# Designing a minibinder against cytochrome c

The target is cytochrome c from Gammaproteobacteria.

Target sequence: MRHDNNAKLAGKTLAAIALMATLSACGGGGDGGGNTVVNQLPVAFDAIKVALINKASDPYWSATWNNPQTDRDFRELEHLAYQVQLGGELLQVPGTGQADAELAADPRWLELAEQLSQDGARAVNAVRSRNTDLMQRAGGQLIETCETCHREFAPQLPTLDQLSNATPAPGVSL

Starting binder sequence: MEEKVKEFLEKYPDAVSEEISAEKILEVIENSKSFTVEEFKDGSLKIKIFMPQGVLFKIYLPAKEGGKAKYIREPVA

In silico complex, binder last:
Amino acid sequence: MRHDNNAKLAGKTLAAIALMATLSACGGGGDGGGNTVVNQLPVAFDAIKVALINKASDPYWSATWNNPQTDRDFRELEHLAYQVQLGGELLQVPGTGQADAELAADPRWLELAEQLSQDGARAVNAVRSRNTDLMQRAGGQLIETCETCHREFAPQLPTLDQLSNATPAPGVSL
Amino acid sequence: MEEKVKEFLEKYPDAVSEEISAEKILEVIENSKSFTVEEFKDGSLKIKIFMPQGVLFKIYLPAKEGGKAKYIREPVA
């Protein structure tokens, strides 16, 4: 299925200009708008992770522990959970970042991004049930997915173990 | 703030693991540039530890029997 879309994308820049001029004809196109496939997001994965996923997941966790009570509280939580789900889906399409196309082709990256999307969907259902234990458990599963992805794809980040037993070397600023 | 983390870990010793132990959490706090502790109404803690090495540790400590600590490592922007 993607191979068919690649042939279409190879001509997209020049063909899109000419095609836009000809697509004003109603009912004529063999390759009308329905054949357009999004092959790349207009934003980097880093922007999605910061502005959508982290922006939603961090306050979701805090809000589930702050005893949500009103319809507004649960509506806000549901929106945060949907944002996590959307973030997981978006990470499965190449972003504009330099390494994003390679990540979006990596089966393990795709598996974790899909798991993040499932974590978001699970959180939506938990919030709709208004069951605090389920909401907190969904939050815990989400956090574990986040750290698993960071462990595998950002291994250069120091671990808690590596920094808890460090004896300061002479002259090293911590 | 650090005493609040200590008190939590004494009350909920099963919340930690070999990977996320009380000793490791407290030592990392001691070596941090700064840290914050947010306490929730049920006594759960959210700890953010900003390390000079450019990593942020977010540690989640649920205040319930059988609850488990979780953490995320993030680059400091």

All structures and binding outcomes here are computed predictions, not laboratory measurements.

## Strand 4 and the loop after strand 1

Problem 1. Binder E74, on strand 4, only grazes target N54, H150 and L157. How does E74F affect the predicted favourability of binding?

Solution. It drops sharply, and the variant cannot be placed reliably on the target. A bulky ring may not fit here, though the glutamate's faint contacts explain little.

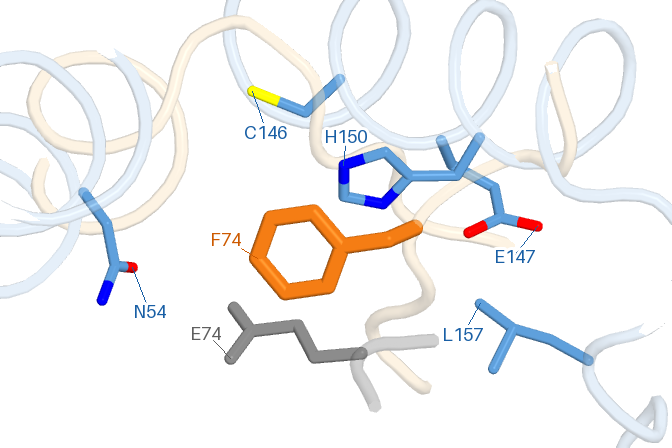
E74F laid onto the earlier design's pose, with the old side chain gray, the new one orange and target residues, including N54, H150 and L157, blue. Here and below, any dashes link polar atoms that lie close in one sampled model; a bond that most other predictions lack is treated as absent in the text.

Problem 2. Binder R73, on strand 4, forms a salt bridge with target E147, hydrogen-bonds to the L157 backbone and rests on T159, near the like-charged R151. Would R73L be expected to raise or lower binding?

Solution. Lower it, most likely. Leucine keeps the position's backbone hydrogen bonds to target E147 and H150 but loses those other contacts, which probably outweighs any relief from charge repulsion.

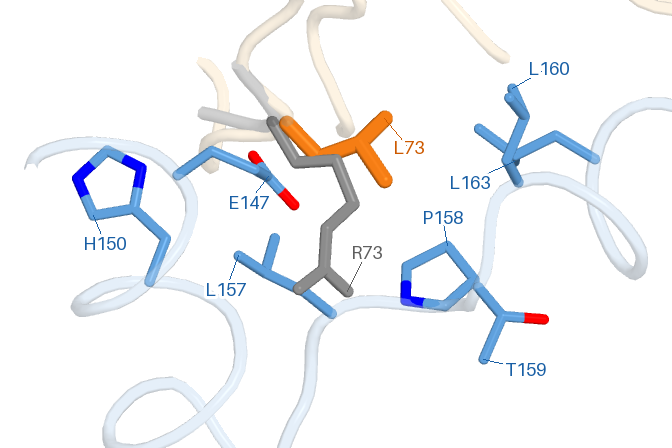
R73L beside target E147, H150, L157 and T159.

Problem 3. Binder loop residue D42 lies against target W65. True or false: D42N strengthens predicted binding.

Solution. True, and D42N is carried forward. Asparagine stays against W65 and adds a hydrogen bond between their backbones. A neutral side chain of similar size may let the loop settle closer.

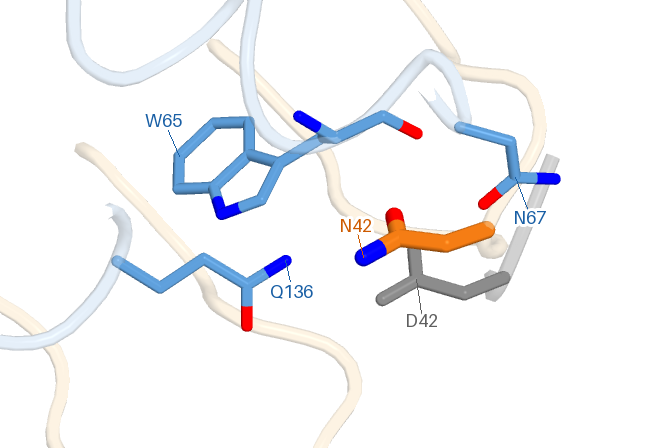
D42N beside target W65, N67 and Q136.

## Helix 2, the sheet and its loops

Problem 4. Binder K24, on helix 2, pairs with target D161 and touches S164. On strand 3, binder V55 meets target P158, and binder K58 hydrogen-bonds to target N54. Is K24H+V55Y+K58E predicted to improve on the best design so far?

Solution. No, it is a large step backward. H24 touches target L160, D161 and S164 without a salt bridge, Y55 meets target L157 and P158, and E58 sits near the equally negative target D58. Removing positive charge opposite acidic residues is a plausible cause, but no substitution is tested alone.

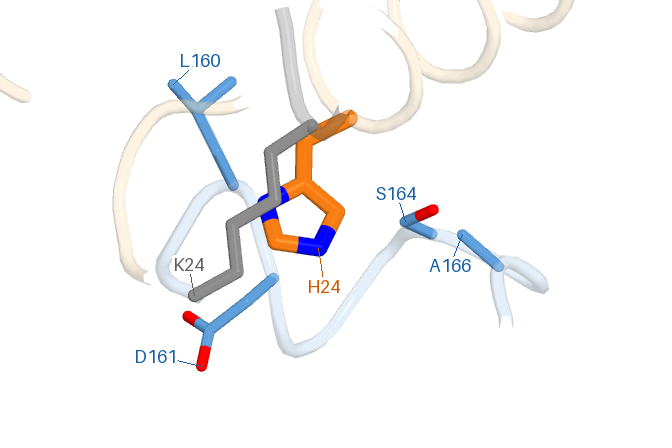
K24H beside target L160, D161 and S164.

Problem 5. Binder loop residue Q53 rests on target L163. Is the Q53K variant predicted to bind less well than the best design so far?

Solution. No, about as well, and it is not kept. K53 makes no lasting target contact, while binder K64 gains a salt bridge with target D133. The glutamine's contact seems dispensable, or is offset elsewhere.

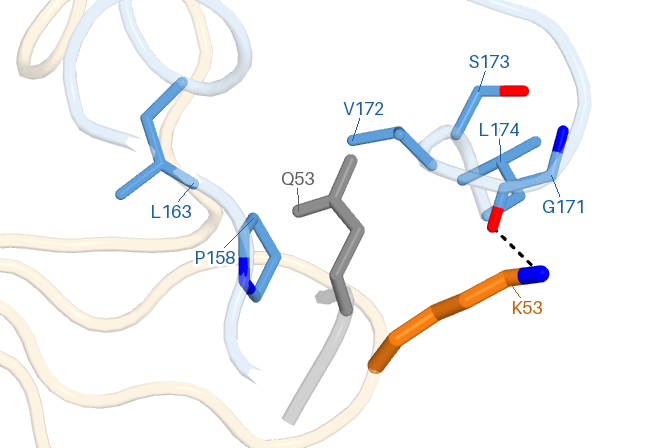
Q53K near target P158, L163 and V172.

Problem 6. Binder R73 pairs with target E147 and lies along R151, L157 and T159, while binder E74 skims target N54, H150 and L157. What is the expected effect of R73W+E74H?

Solution. It is expected to diminish binding greatly. W73 preserves the packing but loses the salt bridge and the hydrogen bonds to target E147 and L157; H74 stays peripheral. Binder N42 also leaves target W65. Lost polar contacts may matter, but so may replacing E74, as round 1 suggests.

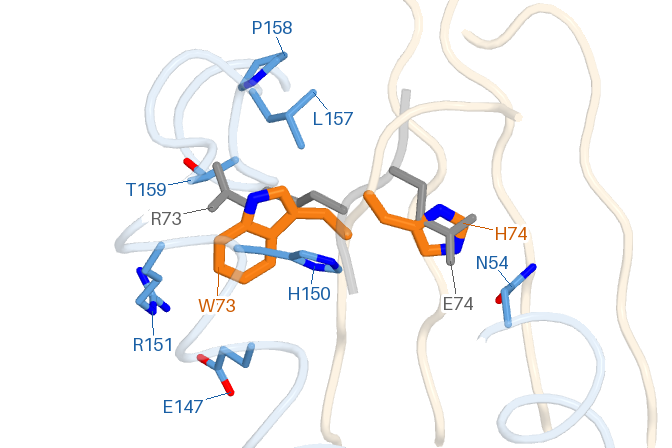
R73W+E74H beside target E147, H150, R151 and L157.

Problem 7. Binder N31, on helix 2, brushes target L163. Binder Y60, on strand 3, hydrogen-bonds to target D58 and nestles against W61, W65 and I143. How does N31I+Y60D affect the predicted favourability of binding?

Solution. It falls steeply, and no dependable bound arrangement emerges. Aspartate would remove a ring from a hydrophobic patch and put negative charge near target D58. That is a likely explanation, although N31I may contribute.

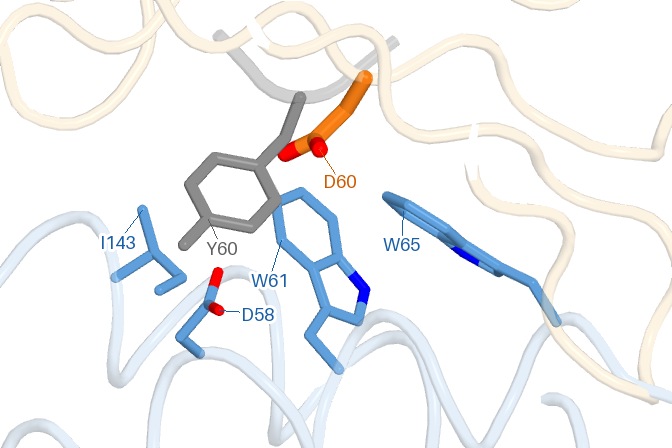
Y60D laid onto the earlier design's pose, beside target D58, W61, W65 and I143.

Problem 8. Binder E27, on helix 2, touches target S164, and binder loop residue P62 sits against target W61 and W65. Would E27L+P62H be expected to raise or lower binding?

Solution. Neither, most likely, and the pair is not kept. L27 still touches S164, and H62 retains both tryptophans while adding a hydrogen bond to W61. Losses elsewhere, including the backbone bond from binder N42 to target W65, may cancel that gain.

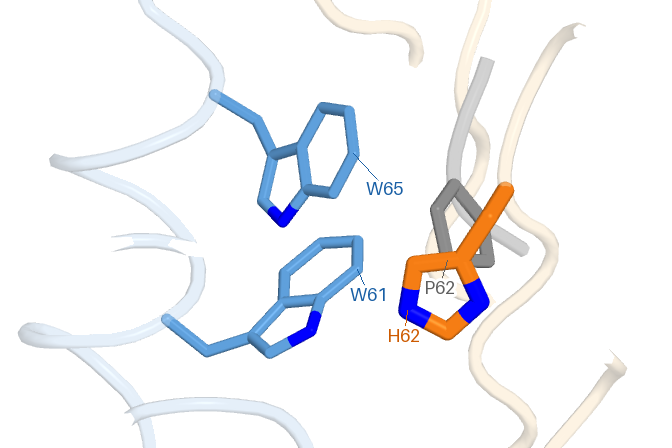
P62H beside target W61 and W65.

Problem 9. Binder E27 again meets target S164, binder P62 the two tryptophans, and binder R73 target E147 and its surroundings. True or false: E27K+P62D+R73I strengthens predicted binding.

Solution. False; it is essentially unchanged, so only D42N is retained. K27 keeps target S164, and D62 keeps only target W65. I73 loses the salt bridge but holds its backbone bonds to target E147 and H150 and rests on T159, L160 and L163. This packing, absent with leucine in round 2, may compensate, as may the accompanying substitutions.

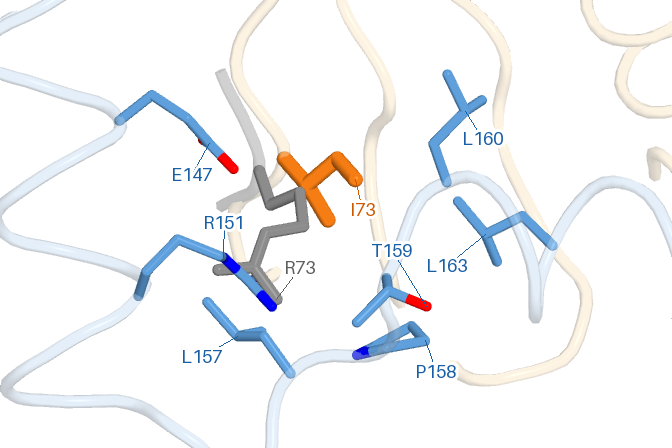
R73I beside target E147, T159, L160 and L163.

## The tryptophan patch and the binder's tail

Problem 10. Binder F40, on strand 1, covers target S62, W65 and N66. Is F40I predicted to improve on the best design so far?

Solution. Yes, and it joins D42N. Isoleucine touches the same residues, so its own contacts do not explain the gain. Nearby, binder S44 reaches target W61 and binder K46 hydrogen-bonds to target S62, perhaps because the sheet seats differently.

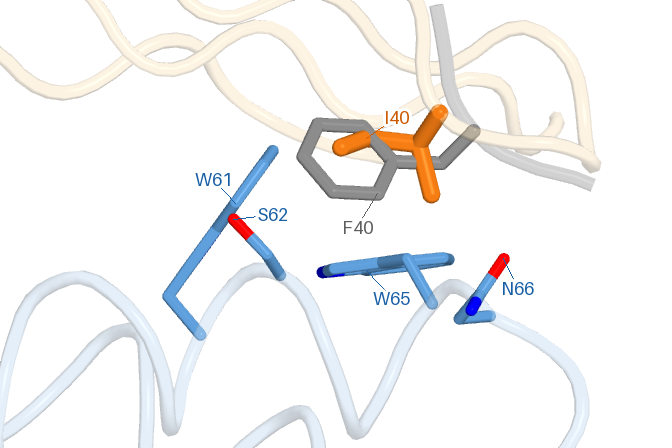
F40I beside target W61, S62, W65 and N66.

Problem 11. The binder's C-terminal A77 has no persistent contact with the target. Is the A77R variant predicted to bind less well than the best design so far?

Solution. No, about as well, and alanine stays. Arginine forms a salt bridge with target D46 and touches V50. An ion pair at a mobile chain end may barely repay the cost of shedding water and losing freedom.

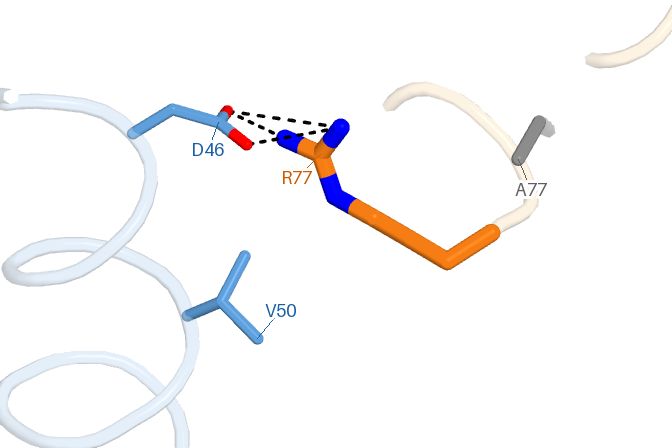
A77R beside target D46 and V50.

Problem 12. Binder E27 touches target S164, while binder loop residue G67 has no stable partner. What is the expected effect of E27K+G67F?

Solution. It is expected to enhance binding, and both substitutions are carried forward. K27 still touches S164. F67 spreads across target W65, D133, Q136 and R137, and binder K64 gains a hydrogen bond to target Q136. The ring plausibly buries surface that glycine cannot reach, though neither substitution is tested alone.

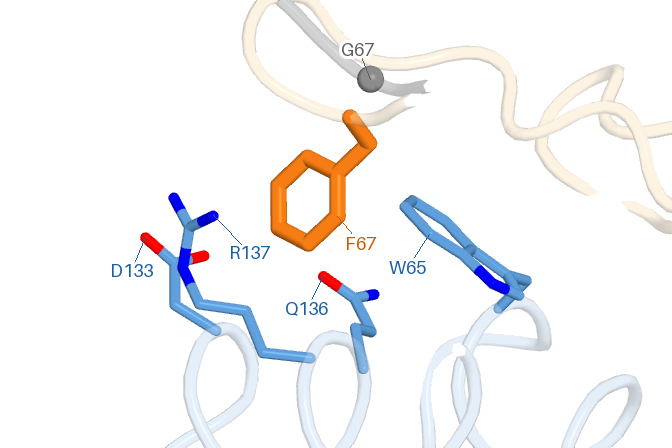
G67F beside target W65, D133, Q136 and R137.

Problem 13. Binder I40 now contacts target W61, S62, W65 and N66. How does the reversal I40F affect the predicted favourability of binding?

Solution. It is essentially unaffected, and I40 stays. Phenylalanine reaches the same residues. Isoleucine's advantage in round 10 therefore seems to depend on the rest of the binder, which now includes K27 and F67.

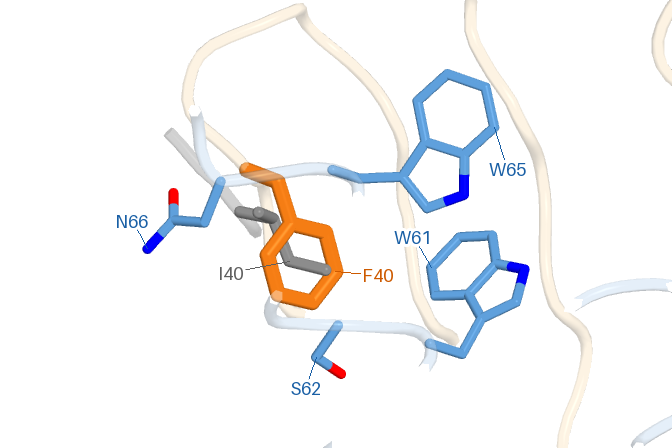
I40F beside target W61, S62, W65 and N66.

## Strands 3 and 4 and the chain ends

Problem 14. Binder loop residue E19 pairs with target R151. Binder F57, on strand 3, lies against target T159, L160 and L163. Binder K70, on strand 4, pairs with target E144 and touches G140 and I143. Would E19K+F57D+K70R be expected to raise or lower binding?

Solution. Lower it, most likely. K19 faces the like charge of target R151, and D57 scarcely reaches target P158 and L163. R70 keeps its packing but trades the salt bridge for a hydrogen bond to the target G140 backbone. Broken ion pairs or a charge beside leucines could each be responsible.

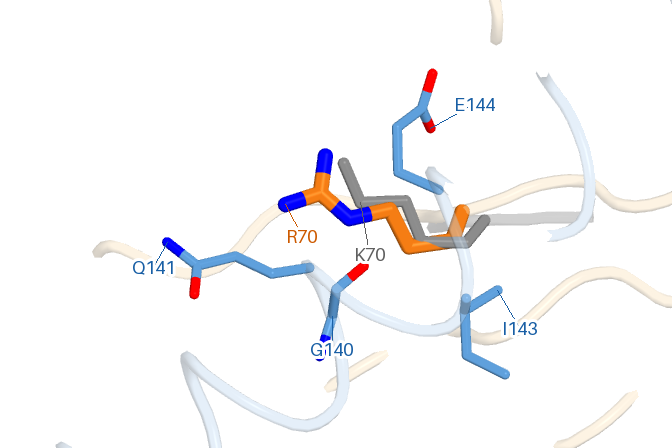
K70R beside target G140, I143 and E144.

Problem 15. Binder E2, on helix 1, makes no consistent target contact. Is E2I predicted to improve on the best design so far?

Solution. No, the two are roughly equal, and E2 stays. Isoleucine also finds no lasting partner, which probably explains why so different a side chain matters so little.

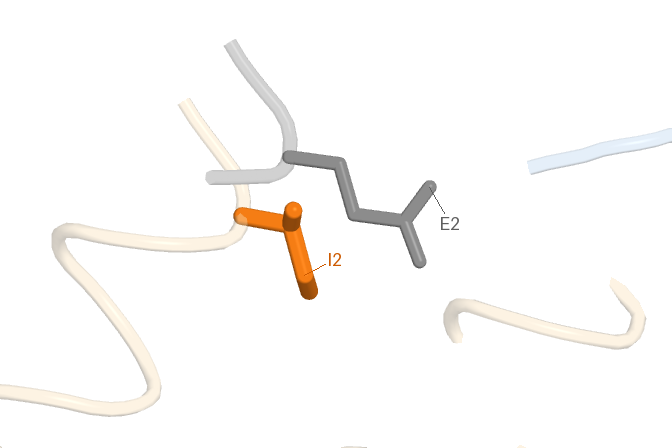
E2I, with no target residue close enough to be drawn.

Problem 16. Binder A77 still lacks a regular target contact. With K27 and F67 in place, is the A77R variant predicted to bind less well than the best design so far?

Solution. No, about as well, and again it is not kept. The salt bridge with target D46 returns but, as in round 11, appears to add little by itself.

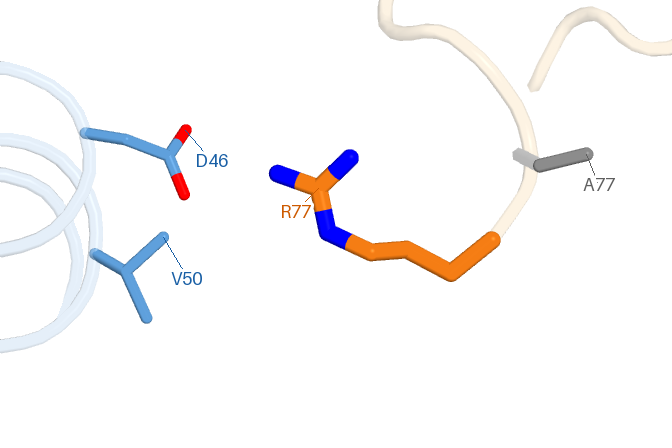
A77R near target D46 and V50.

Problem 17. Binder E2 and A77 have no firm target contacts, while binder F57 rests on target T159, L160 and L163. What is the expected effect of E2I+F57V+A77R?

Solution. It is expected to enhance binding, and all three are kept. I2 now touches target L174, while V57 only brushes target L160 and L163. R77 pairs with target D46 and meets V50, near the like-charged K49. Binder E30, N31 and P52 gain contacts with target L174, A166 and A169, respectively.

The smaller valine may make room for the target's tail to lie against the binder. E2I and A77R each change little alone, which points to F57V or to the combination, since F57V is never tested separately.

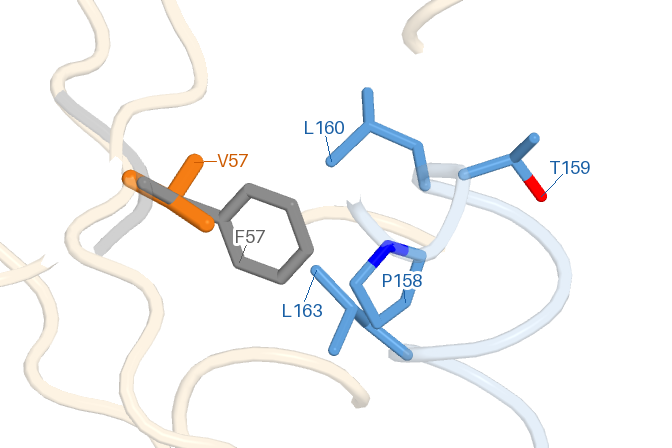
F57V beside target P158, T159, L160 and L163.

## The whole interface

The best design overall carries E2I+E27K+F40I+D42N+F57V+G67F+A77R and is predicted to bind far better than the start.

Final binder sequence: MIEKVKEFLEKYPDAVSEEISAEKILKVIENSKSFTVEEIKNGSLKIKIFMPQGVLVKIYLPAKEGFKAKYIREPVR

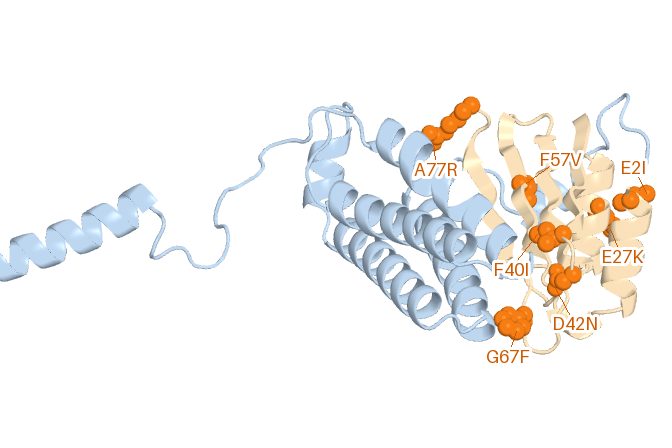
The final complex, with the target pale blue, the binder pale orange and side chains that differ from the start as orange spheres.

Around target W61 and W65, the predictions favor hydrophobic cover and a neutral loop residue: binder Y60, isoleucine or phenylalanine at 40, and asparagine over aspartate at 42. F67 extends that cover and is favored together with K27.

They also favor matched charges, with binder K24, E19 and K70 opposite target D161, R151 and E144, and lysines near target D58, though the evidence comes from combined substitutions. Binder position 73 holds strand 4 against target E147 and H150 through backbone bonds. Arginine suits it, while isoleucine is tolerated in one combination. Near target L160 and L163, a small hydrophobic residue at binder 57 is favored alongside I2 and R77.

On the binder, the predictions argue against aromatic replacements for E74, leucine alone at 73, and the combinations that put acids at 57, 58 or 60. They give little reward for an extra salt bridge at the chain end on its own.